Designing a nanobody against Mycobacterium membrane protein from Gordonia crocea

Target sequence: MAVLGVAALSPSLLAVGPAHAFGETSVTYYAVSDMPHNGSWTWYDANSRPTTLKFATFFSQRADGKWFAQQTVLTRSTDPRIGMTFASRGQYAGCRVYLNGNRIRVNVARTKKKDATVTC

Starting nanobody, numbered sequentially along the chain: QVQLVESGGGLVQAEGSLRLSCLVSGDISINGLMGWYRQAPGKQREFVARIEFNGGTYYADSVRGRFTISKDNSKKTLYLQMGSLQPEDTAVYYCRLISIFDYWGQGTQVTVSS

Every structure and outcome here is computed rather than measured, with each effect judged by comparing predicted interfaces.

1. Problem: Binder Leu33, in CDR1, rests against target Thr72 and Leu74, while Tyr58, in CDR2, has no lasting contact. Is the L33I+Y58E candidate predicted to be the better binder? Solution: Yes, predicted better, and it becomes the best design so far. Ile33 keeps both contacts and adds target Val73. The pose shifts, parting binder Arg96 from target Phe22 and breaking binder Ile98's backbone hydrogen bond to target Thr72. Isoleucine may fit this strand better, though neither replacement is tested alone.

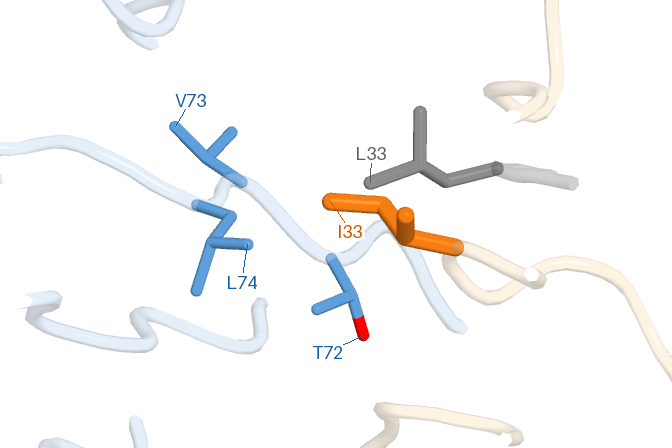
L33I beside target Thr72, Val73 and Leu74, with the old side chain gray, the new one orange and the target's residues blue. Each close-up shows one of several predicted models, with close polar atoms joined by dashes; a bond that most other predictions lack is treated as absent in the text.

2. Problem: Binder Gly32 grazes target Thr72, and Ile33 lies against target Thr72, Val73 and Leu74. Does G32A+I33D affect binding? Solution: It seems to: predicted binding weakens greatly, and the pair is dropped. No reliable pose emerges. Burying a charge against this largely nonpolar patch is probably costly, although Ala32 may contribute.

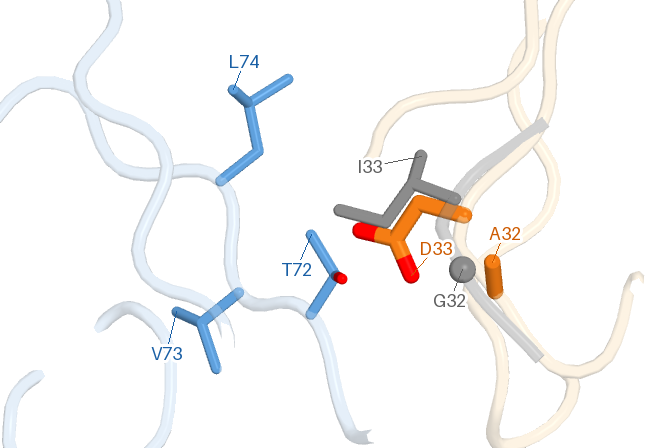
G32A+I33D laid onto the earlier design's pose, with target Thr72, Val73 and Leu74.

3. Problem: Binder Ile30, in CDR1, has no stable target contact. I30S would impair recognition: true? Solution: Not true; predicted recognition improves, and Ser30 is kept. It makes no stable contact either, but the nanobody shifts. Binder Asn31 now touches target Gln70 and hydrogen-bonds to its backbone, while binder Ser99 loses a bond to that residue. A small polar side chain may let CDR1 settle differently.

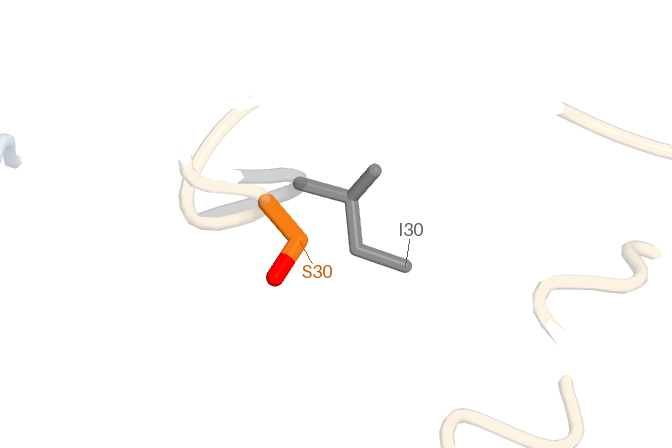
I30S, with no target residue near enough to draw.

4. Problem: Binder Ile28 in CDR1 and Asp102 in CDR3 lack lasting contacts. Does I28T+D102S give better affinity than the best design so far? Solution: Yes, better predicted affinity, so both carry forward. Neither new residue engages the target, and as the pose moves, binder Asn31 stops packing against target Gln70. The contacts do not explain the gain.

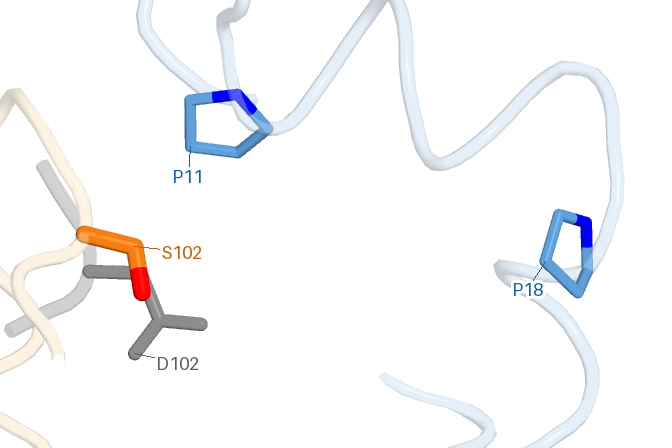
D102S with target Pro11 and Pro18.

5. Problem: Binder Ser102 has no regular partner on the target. What happens to binding with S102I? Solution: Predicted binding decreases, so serine stays. Ile102 finds no partner either, although binder Ser99 regains its hydrogen bond to target Gln70. A hydrophobic side chain with nothing to cover may be unhelpful here.

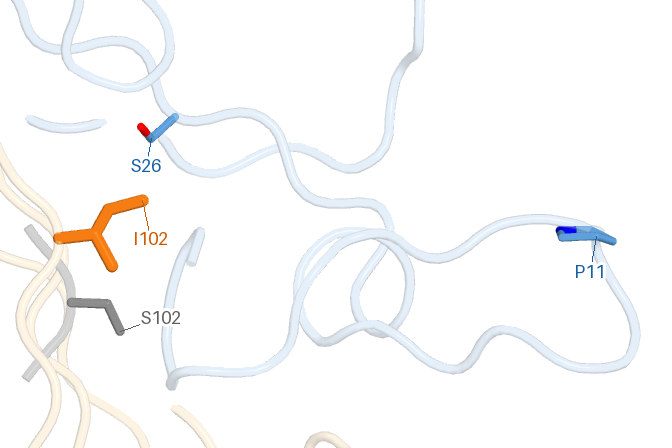
S102I with target Pro11 and Ser26.

6. Problem: In CDR3, binder Ile98 leans on target Leu74, and the backbone of Ser99 hydrogen-bonds to target Ser26 and Thr28. Is I98N+S99A predicted to bind better? Solution: No, predicted worse, and it is set aside. Asn98 still touches target Leu74 and bonds to Ser26, while Ala99 retains only the Thr28 bond. The new polar contact may not repay the loss of a hydrophobic side chain and a backbone bond.

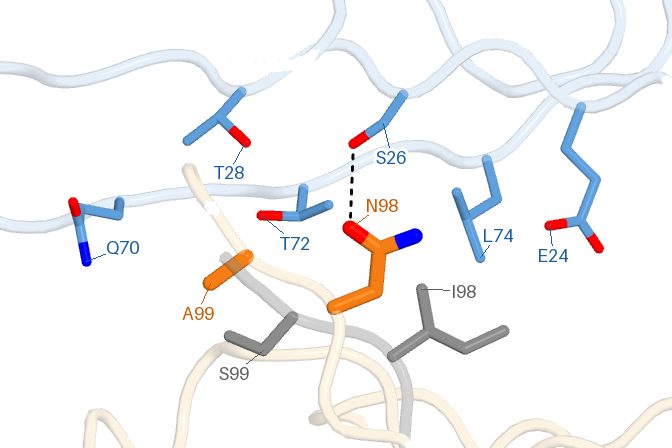
I98N+S99A with target Ser26, Thr28 and Leu74.

7. Problem: Binder Asn31 brushes target Gln70 and Thr72, and binder Phe101 brushes target Gly101. Binder Arg50 and Ile98 both touch target Leu74; Arg50 also forms a salt bridge with target Glu24 and sits near the like-charged target Arg76. Does N31V+R50I+I98K+F101W affect binding? Solution: Apparently so: modelled binding weakens sharply, and none is kept. No dependable pose results. Losing the salt bridge and putting lysine beside a leucine are plausible causes.

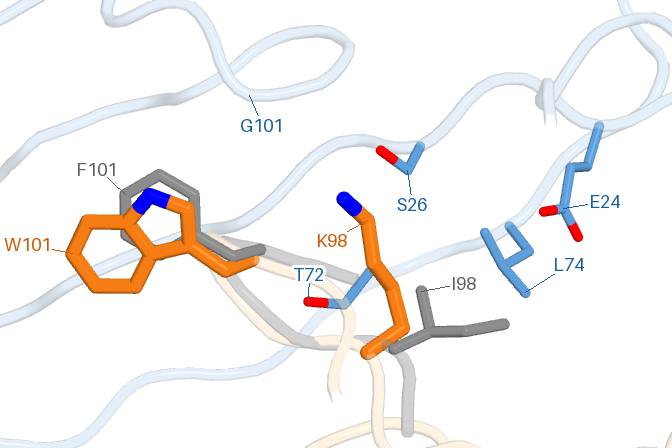
I98K+F101W with target Glu24, Leu74 and Gly101.

8. Problem: Binder Phe101 only skims target Gly101. F101Y would impair recognition: true? Solution: Not true; predicted recognition stays about steady, and the best design so far is unchanged. Tyr101 sits more closely against target Gly101, but the added hydroxyl seems to matter little.

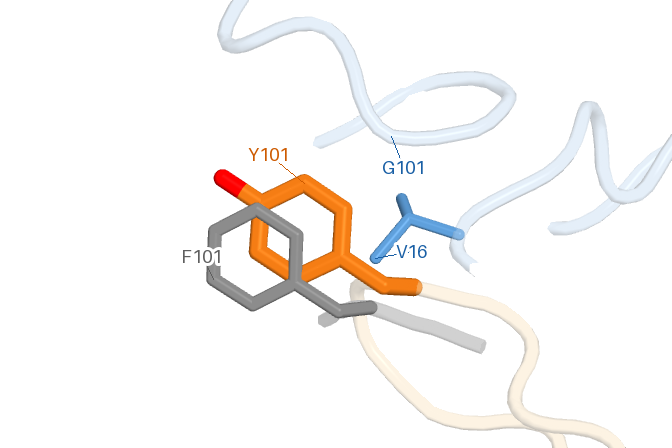
F101Y with target Val16 and Gly101.

9. Problem: Binder Ser29 grazes target Ser60 and Phe68, and Ser30 grazes target Gln70. Binder Arg96 forms a salt bridge with target Glu24, and Ile98 meets target Leu74. Does S29T+S30R+R96V+I98L improve affinity? Solution: No, far poorer predicted affinity, and it is discarded. The nanobody cannot be placed with confidence. Valine cannot pair with glutamate, which may account for part of the decline.

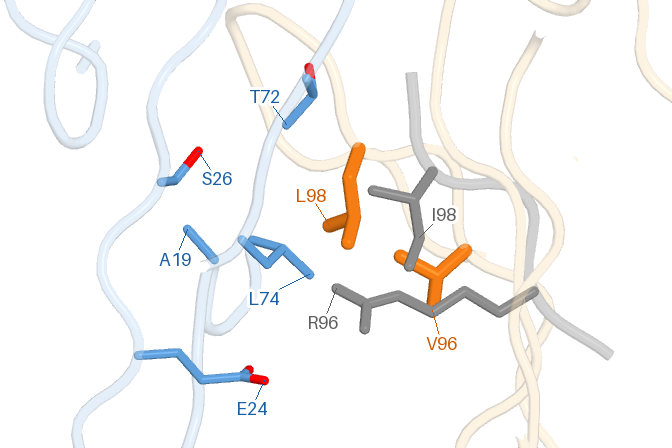
R96V+I98L with target Glu24, Thr72 and Leu74.

10. Problem: Binder Ser99 bonds through its backbone to target Ser26 and Thr28, and Ile100 nestles against target Thr28 and Tyr98. What happens with S99R+I100E? Solution: Predicted binding decreases steeply, so neither stays. Arg99 holds only the Thr28 bond. Glu100 touches target Tyr98 and hydrogen-bonds to target Gln70, which binder Ser30 now also presses against. A carboxylate probably substitutes poorly for isoleucine's nonpolar surface, though Arg99 may share the blame.

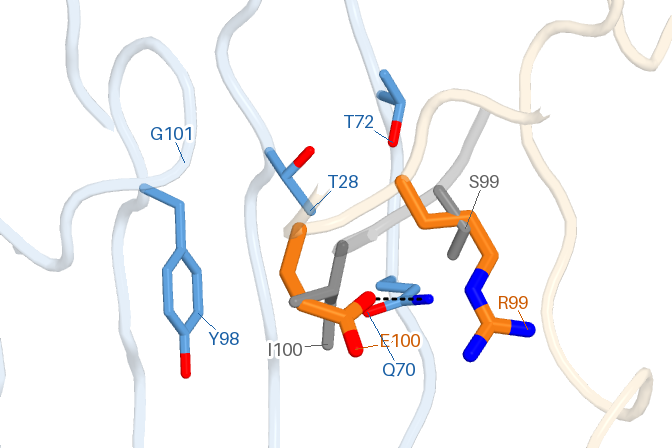
S99R+I100E with target Thr28, Gln70 and Tyr98.

11. Problem: Binder Ile33 covers target Thr72 and Leu74, and Ile100 covers target Thr28 and Tyr98. Is I33T+I100V predicted to be the better binder? Solution: No, predicted far worse, and both isoleucines remain. No convincing pose is found. Shrinking both side chains may weaken two hydrophobic contacts at once.

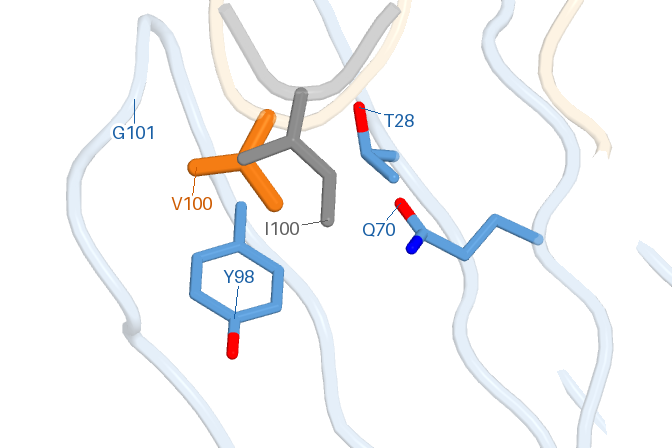
I100V with target Thr28 and Tyr98.

12. Problem: Binder Ser29 lightly touches target Ser60 and Phe68, as Asn31 does target Gln70 and Thr72. Binder Arg96 pairs with target Glu24, and Ser99's backbone bonds to target Ser26 and Thr28. Does S29M+N31D+R96V+S99P affect binding? Solution: It seems to: computed binding is much weaker, and the candidate is dropped. Its pose is uncertain. Valine removes a charge and proline lacks a backbone NH, so two polar anchors may suffer together.

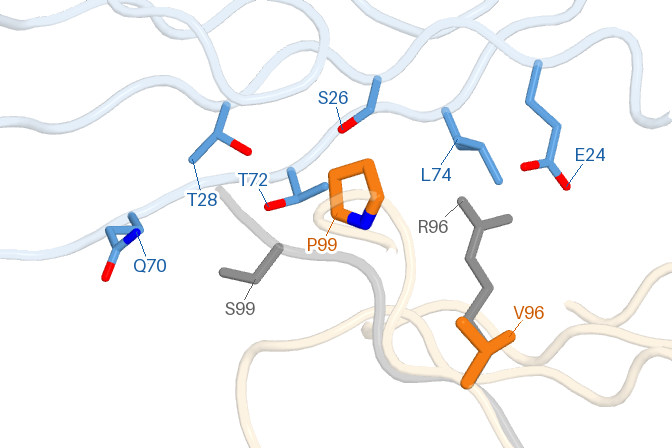
R96V+S99P laid onto the earlier design's pose, with target Glu24, Ser26 and Thr28.

13. Problem: Binder Ser30 just reaches target Gln70, and Ile100 rests on target Thr28 and Tyr98. S30F+I100F would impair recognition: true? Solution: True, predicted recognition is severely impaired, and neither is adopted. There is no trustworthy pose to inspect, but either aromatic ring may be too bulky for its site.

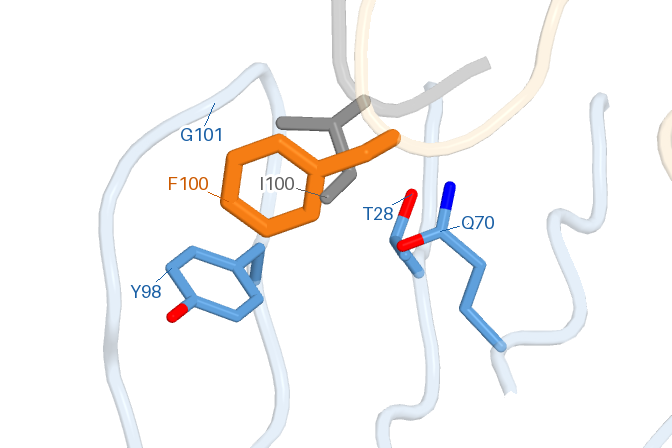
I100F with target Thr28, Gln70 and Tyr98.

14. Problem: In CDR2, binder Phe53 has no lasting contact and Glu58 forms a salt bridge with target Arg76. Binder Ile98 meets target Leu74, and Phe101 skims target Gly101. Does F53H+E58Y+I98V+F101Y give better affinity than the best design so far? Solution: Yes, better predicted affinity, and all four carry forward, restoring Tyr58. His53 and Tyr58 make no stable contact, Val98 grazes target Ser26, Thr72 and Leu74, and Tyr101 lies against target Gly101. Binder Arg50 loses its contacts with target Glu24 and Leu74 but also leaves the positive target Arg76. Reduced repulsion might help, yet with two salt bridges gone, the contacts give no clear explanation.

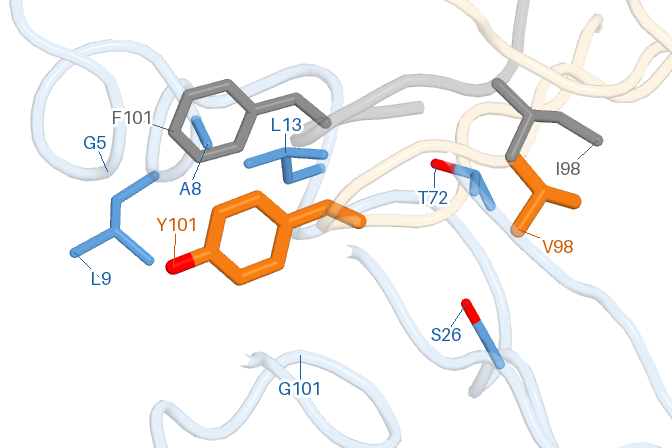
I98V+F101Y with target Ser26, Thr72 and Gly101.

15. Problem: Binder Ile33 spans target Thr72 to Leu74, and Arg96 bonds to target Glu24 and the backbone of Ala19. Binder Tyr101 and Ser102 touch target Gly101 and Ala19, respectively. What happens with I33Y+R96K+Y101W+S102W? Solution: Expected binding decreases greatly, and the set is rejected. No reliable pose appears. Three larger side chains may crowd the interface, and lysine may not reproduce arginine's bonds.

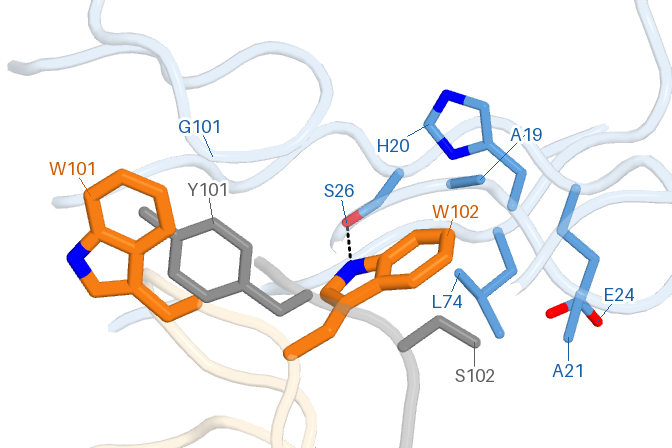
Y101W+S102W with target Ala19, Glu24 and Gly101.

16. Problem: Binder Ile33 sits on target Thr72, Val73 and Leu74, and Ser99's backbone bonds to target Thr28. Is I33Q+S99L predicted to bind better? Solution: No, predicted far worse, so it is left behind. Gln33 loses target Val73 but bonds to the Thr72 backbone, and Leu99 adds a backbone bond to Thr72. In the shifted pose, binder Asn31 engages target Gln71, Arg96 meets target Phe22, and Tyr101 leaves target Gly101. Extra hydrogen bonds apparently do not make up for a poorer nonpolar fit.

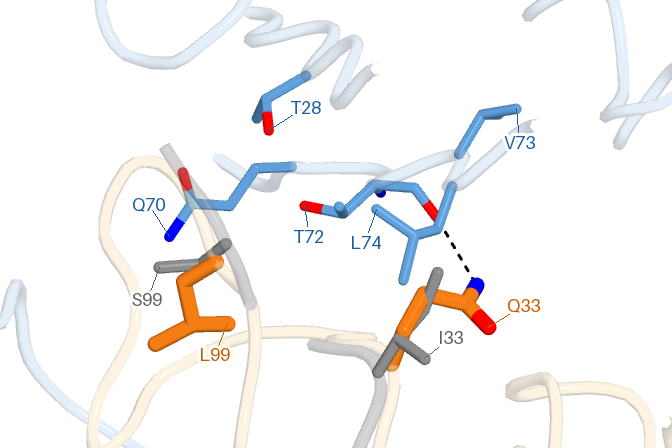
I33Q+S99L with target Thr28, Thr72, Val73 and Leu74.

17. Problem: Binder Ser29 brushes target Ser60, while Gly32 has no persistent contact. Does S29G+G32P affect binding? Solution: It seems to: predicted binding improves, and both are kept. Gly29 grazes target Gln70, and Pro32 has no stable partner. The pose shifts, and binder Ser30 and Ser99 gain hydrogen bonds to target Gln70, the former to its backbone. Flexible glycine and rigid proline may together reshape CDR1 favorably.

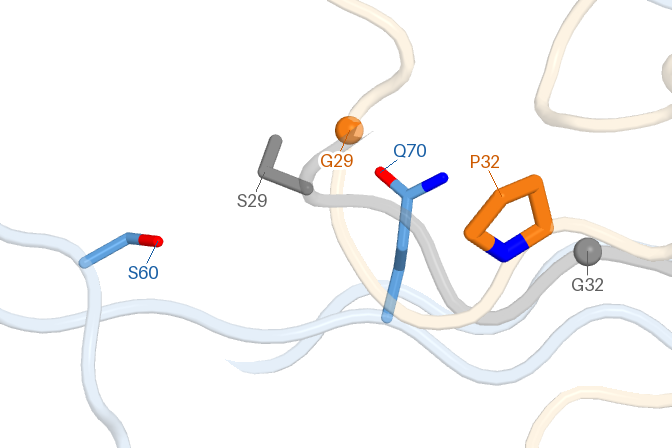
S29G+G32P with target Ser60 and Gln70.

The overall best design is I28T+S29G+I30S+G32P+L33I+F53H+I98V+F101Y+D102S, which has a confidently modelled interface and is predicted to bind far better than the start: QVQLVESGGGLVQAEGSLRLSCLVSGDTGSNPIMGWYRQAPGKQREFVARIEHNGGTYYADSVRGRFTISKDNSKKTLYLQMGSLQPEDTAVYYCRLVSIYSYWGQGTQVTVSS

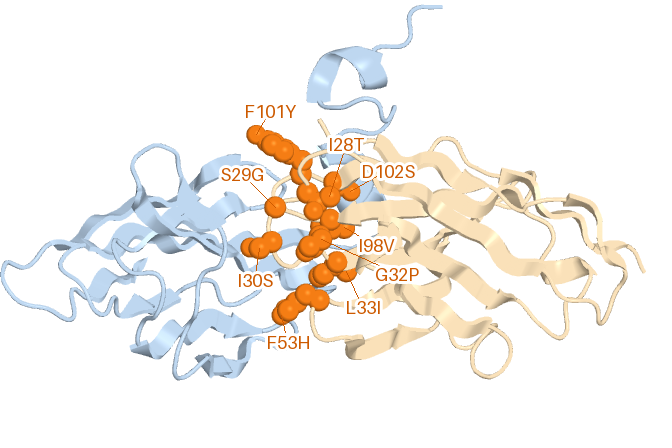
The whole final complex, target pale blue and binder pale orange, with side chains that differ from the start as orange spheres.

The predictions favor branched, nonpolar side chains on the target's strands: binder Ile33 on target Thr72, Val73 and Leu74, binder Val98 or Ile98 on Leu74, and binder Ile100 on target Thr28 and Tyr98. Around these, binder Tyr101 rests on target Gly101, and framework Arg45 and Trp104 on target Phe22.

They also favor a set of polar anchors. Target Glu24 takes a salt bridge from binder Arg96 and a hydrogen bond from Tyr37. Target Gln70 bonds to binder Ser30, Asn31 and Ser99, while the backbones of binder Ser99 and Ile100 bond to target Thr28 and Gly101, respectively. Single replacements favor serine over isoleucine at binder positions 30 and 102.

The predictions discourage polar, charged or aromatic residues at binder positions 33 and 100, shrinking both together, and replacing Arg96 or Ser99. Candidates with asparagine, lysine or leucine at binder position 98 also fare poorly. These cautions all come from combined replacements, so the cost of each one alone remains an inference.